A binder aimed at this site on the DUF2795 domain-containing protein from the Terrabacteria group has to solve a problem of mixed chemistry. Helices present histidines beside methionine, leucine and alanine, while the adjoining loops expose arginines, a proline and backbone groups available for hydrogen bonding. Nonpolar surface must be covered without leaving polar groups stranded.

Target sequence: MIMKQMWDKETQTHLREHMRWPATGKAILEACNLMAHVPEADRTRAKQKLNPTKTYRSVDDAMADLNR

Starting antibody Fv: VH: QVQLVQSGAEVKKPGASVKVSCKASGYTSTTFSISWVRQAPGQGIEWMGWINFYKGFTNYAQKVQGRVTMTTDRSTSTAYMDLRSLRSDDTAVYYCARLKPTRDSSGDQDYYMDVWGQGTTVTVSS VL: DVVMTQSPLSLPVTLGQPASISCRSSQSLLLDNGITYLNWFQQRPGQSPRRLIYKASNRDSGVPDRFSGSGSGTDFTLKISRVEAEDVGFYYCMQTLNGTDTFGGGTKVEIK

Predicted structure:
């Protein structure tokens, strides 16, 4: 089964515009928890795929880990 | 012109909490963040965290993680920093500063603390 | 969290002479995009901090060219080529790599 690509465009836009980059996986996960539209399944997948202590330089950098 | 006006001085006992406000005026954009720092008497600057004014995204310094909560109220253009379980070594002047996103000549993201509040003295003594 | 260590803590200087302040981070501040996430700040007595240097070596707008930053990885230096009376105050390095701002302990520059 092919998993859908994360994140949706609204989530990507809010992360690009309202987070401070570079950012840790922990900060990204916490930001996603504040966005009510993000499905719980997406939050679970992000928690499994992102390294909370790794520094991500951009949304696209984090999405590479999410979608591998 | 952009200003950050902070709430007045506080005297607290150990174990209490303090909530400092930081009111932004003269702004035409909601895409900035507020950074909070403190400076104990005769000491250097210690960063406490930041909050994005629009979405409420935060990041807290490890030393205060678990004791600090930062919030915003967009209707009043005010940011808040709530520090709990106060100790004597929390005695400091607390500052808010606007963290403005910008881009350098290469187009890379940069962040600039361009406007600072006047400071709020918090004294924690028994 | 990244630990930032500054030296010296106190730096008495003679007007017109050079000054040098060192900063060391507990981990590399160079990311694989080629950017080093290290800033220098000046805080004159009774004033808010002012950024002098960003990305290790870039002077901020309006900063005199007597201020320069250098270094890479974990070791950084702020230099003042000829100290002026207005340069008295505290100087801080600050890392910005992880979406956090960790200041060094500060260096007091004073005229001897």

The structures and binding outcomes described here came from computational prediction, not from experiment. Residues are numbered sequentially along each chain; antibody residues are marked heavy or light, and unmarked ones belong to the target.

In the starting complex, heavy CDR-H2 lay against the helical patch around H18. Heavy W50, L99 and Y111 surrounded R20, which formed a salt bridge with light D101. Light CDR-L1 and CDR-L3 covered P22, T24, T55 and R57. A script chose the mutations and applied them to the incumbent, the best design so far.

## Design 1: heavy T58→D

Heavy T58, in CDR-H2, had no lasting contact with the target. Relative to the starting design, T58→D weakened the predicted association. The aspartate made no contact either, although heavy K55 lost H14 and heavy Y111 gained W21. The added negative charge may have disturbed the loop, but the contacts offered no clear explanation.

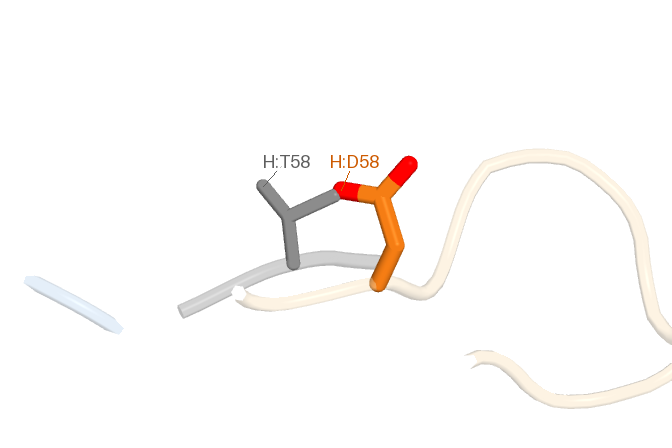
Heavy T58→D, with no target residue close enough to draw; in the close-ups, the old side chain is gray, the new one orange and target residues blue. Throughout, dashed lines are the polar contacts of just the one model drawn; the description keeps to bonds found in a majority of the models.

## Design 2: heavy G56→F

Heavy G56, in CDR-H2, only grazed L34. In the model, G56→F seemed to disfavor complex formation. The new ring reached H14, H18 and M35, but heavy K55 lost both histidines and heavy F57 lost L34. The phenylalanine probably displaced its neighbors, so its contacts came at their expense.

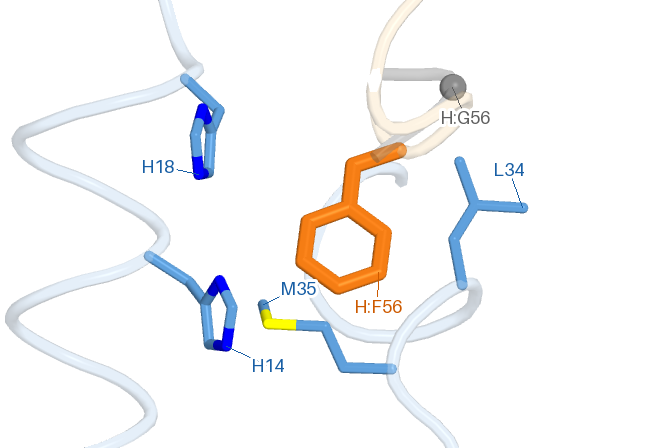
Heavy G56→F with target H14, H18, L34 and M35.

## Design 3: heavy K55→M

Heavy K55, also in CDR-H2, rested against H14 and H18. Predicted binding with K55→M improved, and this design became the incumbent. Methionine kept both histidines and added M35, while heavy N52, already bonded to the backbone of H18, gained a hydrogen bond to its side chain. A flexible, uncharged chain likely suited this partly nonpolar patch better than lysine, whose charge is costly to bury.

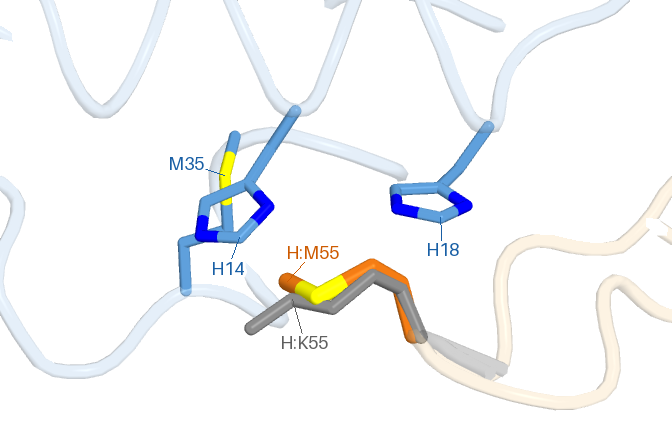
Heavy K55→M with target H14, H18 and M35.

## Design 4: heavy M55→P

The newly installed heavy M55 touched H14, H18 and M35. Against the incumbent, M55→P weakened the computed association. Proline retained only H18. Heavy Y54 picked up H14 and a backbone hydrogen bond to H18, but heavy N52 lost its packing and side-chain bond there, and heavy Y111 lost its bond to the W21 backbone. Short and rigid, proline probably reshaped the loop.

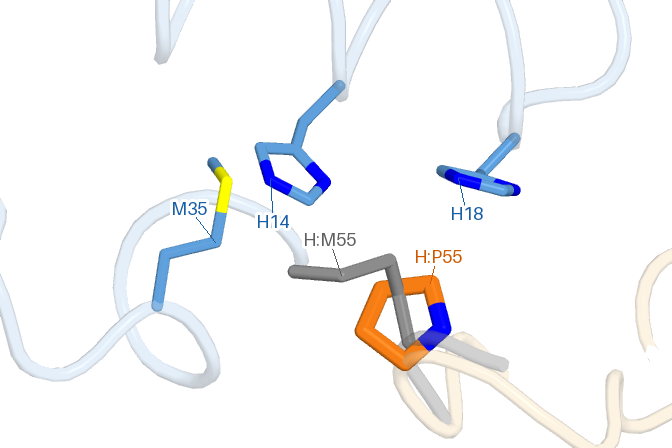
Heavy M55→P with target H14, H18 and M35.

## Design 5: heavy T30→N

Heavy T30, in CDR-H1, hydrogen-bonded to H18 through its backbone. T30→N seemed to leave predicted complex formation unaffected, and the incumbent stayed. Asparagine only brushed H18, which suggested that the lost bond had contributed little.

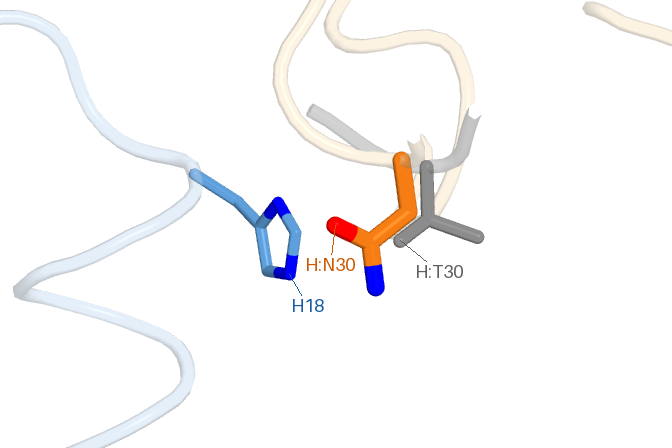
Heavy T30→N with target H18.

## Design 6: heavy L99→I

Heavy L99, in CDR-H3, lay against R20. Modelled binding with L99→I held, and the mutation was not adopted. Isoleucine made only marginal contact with the arginine. With other residues still surrounding R20, a small change in nonpolar shape was apparently tolerable.

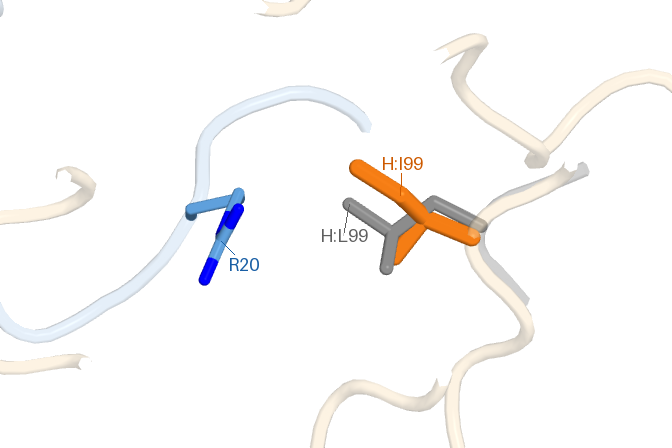
Heavy L99→I with target R20.

## Design 7: heavy Y54→F + heavy F57→L + light L31→V

In CDR-H2, heavy Y54 touched H18, while heavy F57 now spanned H14, L15, H18, M19, A31, L34 and M35. Light L31, in CDR-L1, covered P22, T55 and R57. Together, the mutations greatly weakened the predicted association.

Heavy F54 had no persistent contact, heavy L57 kept only A31 and L34, and light V31 merely skimmed T55 and R57. Heavy N52 also lost its bond to the H18 side chain. Smaller residues probably left both chains underpacked, though no single mutation could be blamed.

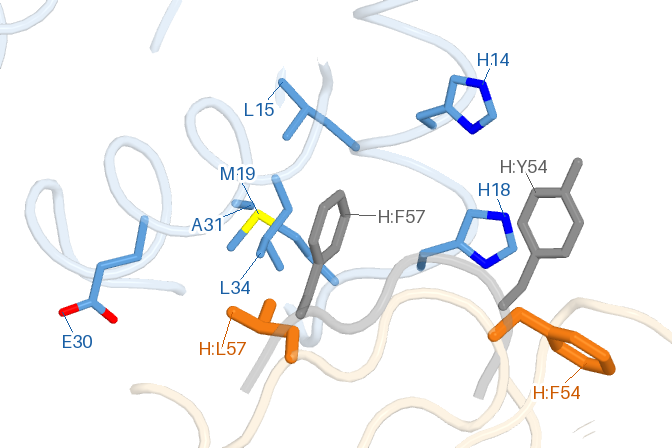
Heavy F57→L + Y54→F with target H14, L15, H18, M19, E30, A31 and L34.

## Design 8: heavy T30→N + T58→R

Heavy T30 offered its backbone bond to H18, and heavy T58 had no stable contact. The pair seemed to favor complex formation in the model, and both entered the incumbent. Heavy N30 brushed H18, and heavy R58 just reached L34. Because T30→N alone had been neutral, the arginine was the likelier contributor, alone or in combination, but so faint a contact did not explain the gain.

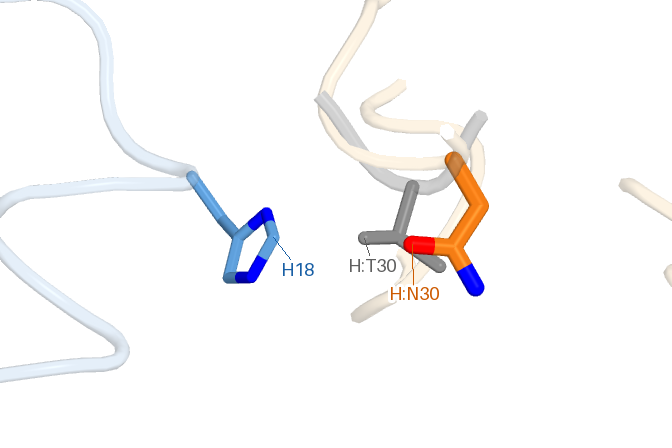
Heavy T30→N with target H18.

## Design 9: light G99→Y

Light G99, in CDR-L3, made a backbone-to-backbone hydrogen bond with P22. Predicted binding with G99→Y worsened. Tyrosine touched M19, R20, A23 and A27, but the bond disappeared. Glycine probably allowed a close approach of the backbones that was worth more than the added packing.

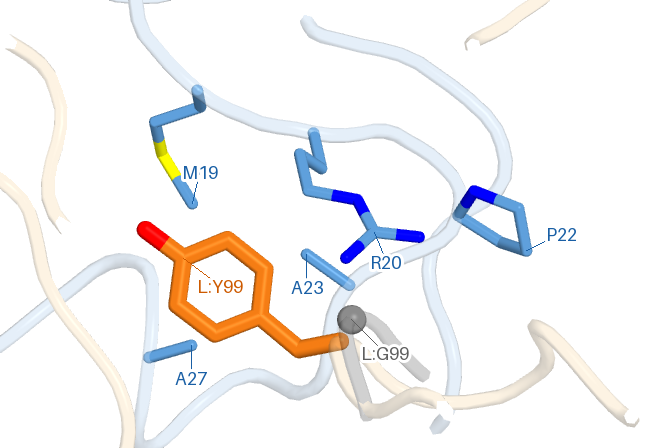
Light G99→Y with target M19, R20, P22, A23 and A27.

## Design 10: heavy Y54→I + R58→L

Heavy Y54 leaned on H18, and heavy R58 grazed L34. The pair did not appreciably alter the computed association, so the incumbent stood. Isoleucine preserved the H18 contact, while leucine had no regular partner. Unless opposing effects cancelled, neither the aromatic ring at heavy 54 nor the positive charge at heavy 58 was essential.

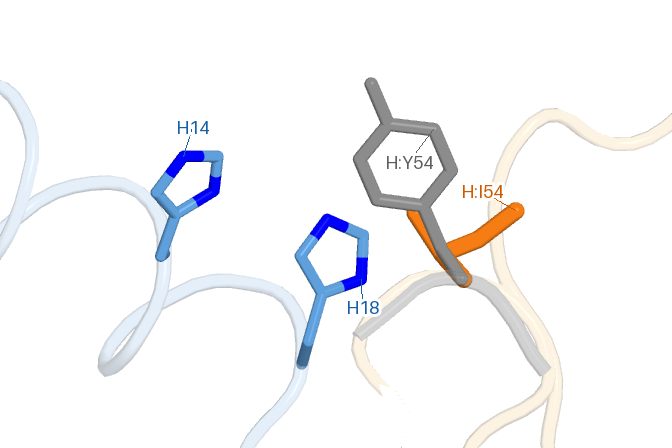
Heavy Y54→I with target H14 and H18.

## Design 11: heavy T31→I + T102→Y + Y112→K

Heavy T31, in CDR-H1, touched H18; heavy T102 and Y112, in CDR-H3, had no sustained target contact. This combination seemed to favor predicted complex formation and became the incumbent. Heavy I31 kept H18 and extended to E17, while heavy Y102 and K112 still lacked partners. Extra nonpolar surface against the helix was a plausible cause, but indirect effects through CDR-H3 could not be excluded.

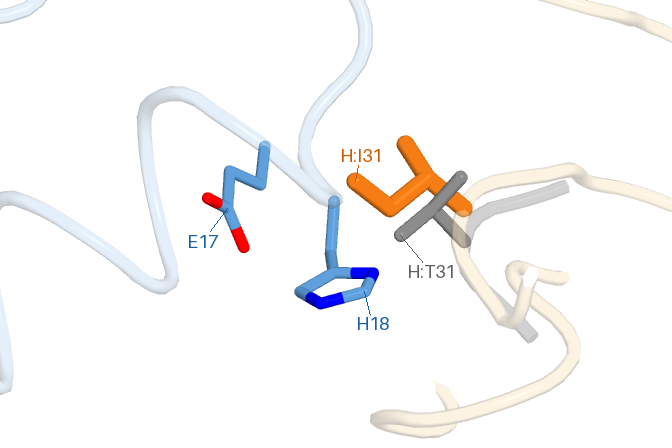
Heavy T31→I with target E17 and H18.

## Design 12: heavy M55→H + L99→D

Heavy M55 contacted H14, H18 and M35, and heavy L99 flanked R20. Modelled binding with the pair worsened sharply. Yet heavy H55 kept those neighbors and hydrogen-bonded to H14, and heavy D99 formed a salt bridge with R20. Heavy Y54 gained H14 as heavy F57 lost it.

The new polar interactions may not have repaid the cost of shedding water, particularly as light D101 already paired with R20. The two mutations were not tested separately.

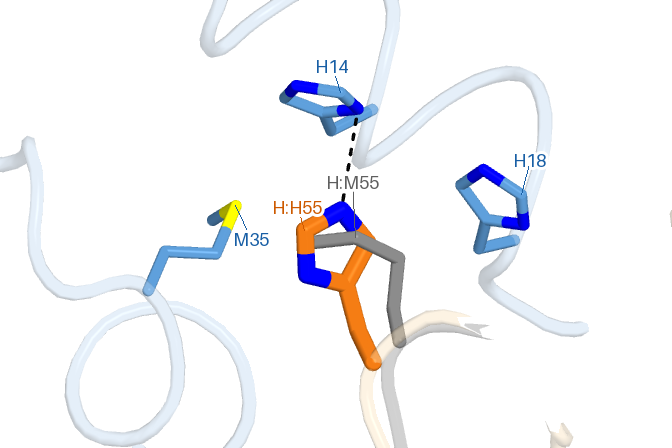
Heavy M55→H with target H14, H18 and M35.

## Design 13: heavy N52→Q + light L31→V

Heavy N52, in CDR-H2, hydrogen-bonded to both the backbone and side chain of H18, and light L31 covered P22, T55 and R57. The pair markedly weakened the predicted association. Glutamine kept the side-chain bond and packing but lost the backbone bond, while valine retained only R57. One residue was perhaps too long and the other too short, and either could have caused the decline.

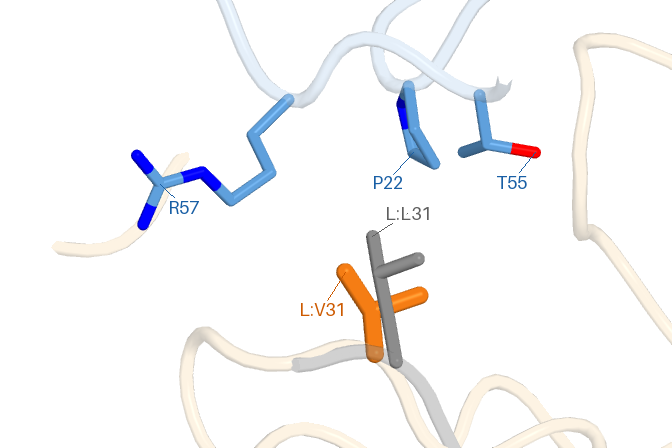
Light L31→V with target P22, T55 and R57.

## Design 14: heavy I31→K + N52→Y + Y111→E

Heavy I31 touched E17 and H18, and heavy N52 was bonded to H18. Heavy Y111, in CDR-H3, lay along R20 and hydrogen-bonded to the W21 backbone. In the model, the combination seemed to disfavor complex formation strongly. No reliable docked arrangement emerged, so new contacts could not be assigned. Disturbing the surroundings of both H18 and R20 at once may have removed too much support.

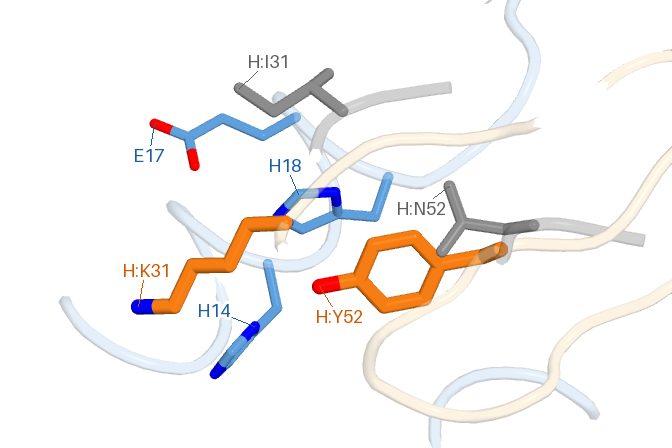
Heavy N52→Y + I31→K with target H14, E17 and H18.

## Design 15: heavy W50→E + G56→S + F57→S

Within CDR-H2, heavy W50 rested against R20, heavy G56 grazed L34, and heavy F57 covered the helical patch. Predicted binding with these mutations worsened greatly. Heavy E50 formed a salt bridge with R20, heavy S56 made no lasting contact, and heavy S57 scarcely reached L34.

Heavy F32 moved against H18, M19 and R20, while heavy N52 lost its packing and side-chain bond with H18. The salt bridge probably could not compensate for the removal of two large aromatic surfaces.

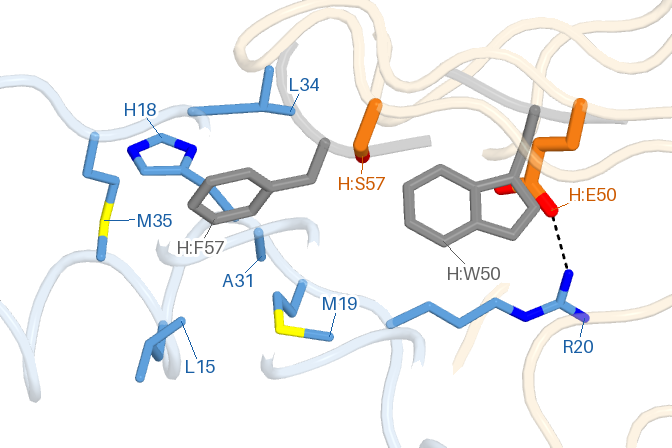
Heavy F57→S + W50→E with target L15, H18, M19, R20, A31, L34 and M35.

## Design 16: heavy Y54→L + F57→A

Heavy Y54 touched H18, beside the broad footprint of heavy F57. The pair severely weakened the computed association. Leucine maintained the H18 contact, but alanine only skimmed H18, M19 and L34, and heavy N52 again lost its bond to the H18 side chain. Since design 10 had tolerated an aliphatic residue at heavy 54, loss of the phenylalanine was the likelier cause.

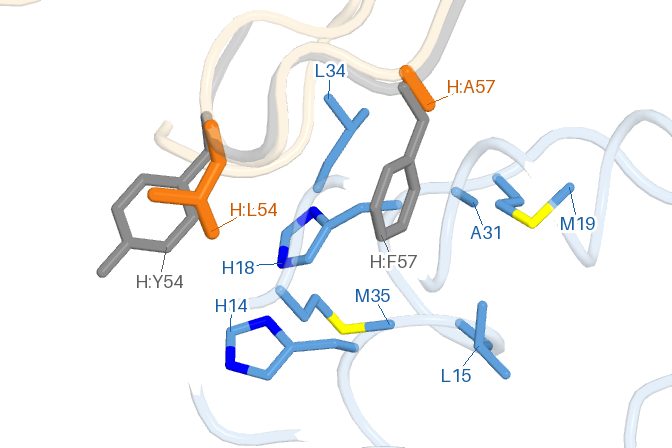
Heavy F57→A + Y54→L with target H14, L15, H18, M19, A31, L34 and M35.

## Design 17: heavy F57→L + light L97→F

Heavy F57 filled the space from H14 and L15 across to L34 and M35, while light L97, in CDR-L3, lightly touched P22 and T55. The pair seemed to disfavor predicted complex formation by a wide margin. Heavy L57 contacted M19, E30, A31 and L34 but missed both histidines. Light F97 settled against T55 as light N98 lost its packing there.

Heavy M55 traded H14 for A31, heavy Y54 gained H14, and heavy N52 lost its side-chain bond to H18. Leucine probably could not span the patch, although the light-chain mutation may also have contributed.

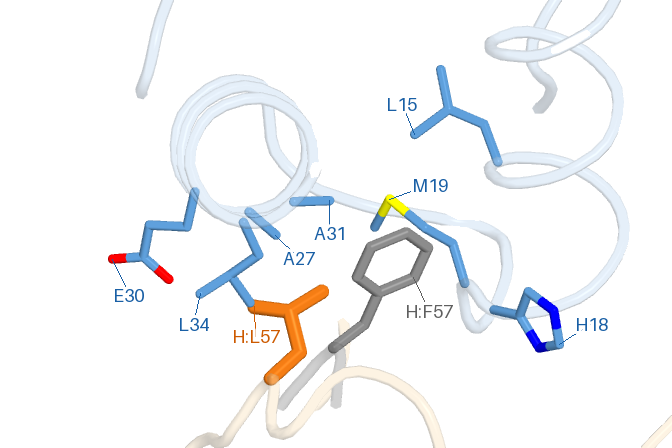
Heavy F57→L with target L15, H18, M19, A27, E30, A31 and L34.

## The resulting antibody

Design 11 was the best overall, with a confidently modelled interface and predicted binding far better than at the start. It carried heavy T30→N + T31→I + K55→M + T58→R + T102→Y + Y112→K, with the light chain unchanged.

Final sequence: VH: QVQLVQSGAEVKKPGASVKVSCKASGYTSNIFSISWVRQAPGQGIEWMGWINFYMGFRNYAQKVQGRVTMTTDRSTSTAYMDLRSLRSDDTAVYYCARLKPYRDSSGDQDYKMDVWGQGTTVTVSS VL: DVVMTQSPLSLPVTLGQPASISCRSSQSLLLDNGITYLNWFQQRPGQSPRRLIYKASNRDSGVPDRFSGSGSGTDFTLKISRVEAEDVGFYYCMQTLNGTDTFGGGTKVEIK

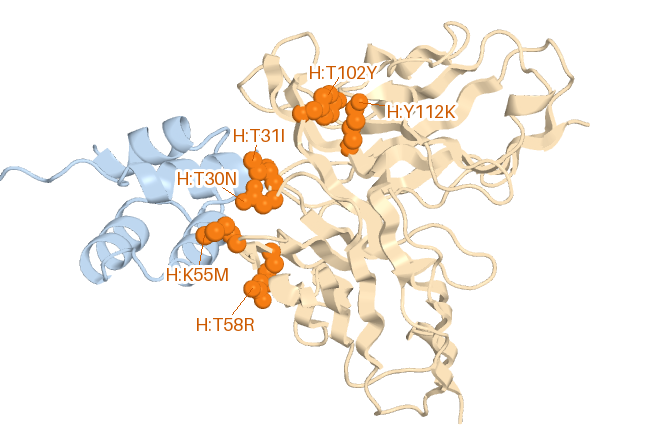
The whole final complex, with the target pale blue, the antibody pale orange and side chains that differ from the start as orange spheres.

## What the target wanted

Around H18, the predictions favored nonpolar cover with precisely placed hydrogen bonds: phenylalanine at heavy 57, flexible methionine at heavy 55 and asparagine at heavy 52. Every design that shrank heavy F57 fared far worse, although each carried other mutations. Isoleucine at heavy 31 possibly helped, while heavy 30 and 54 allowed some variation.

Around R20, the favored arrangement was aromatic heavy W50 and Y111, an aliphatic residue at heavy 99, and light D101 as the charged partner. The best design also kept light L31 across P22, T55 and R57, light D32 paired with R57, and light N98 hydrogen-bonded to T55.

The predictions argued against bulky rings in place of the glycines at heavy 56 and light 99, proline at heavy 55, and aspartate at heavy 58. Designs that traded the nonpolar cover of R20 for acidic residues also fared badly, even when a new salt bridge formed.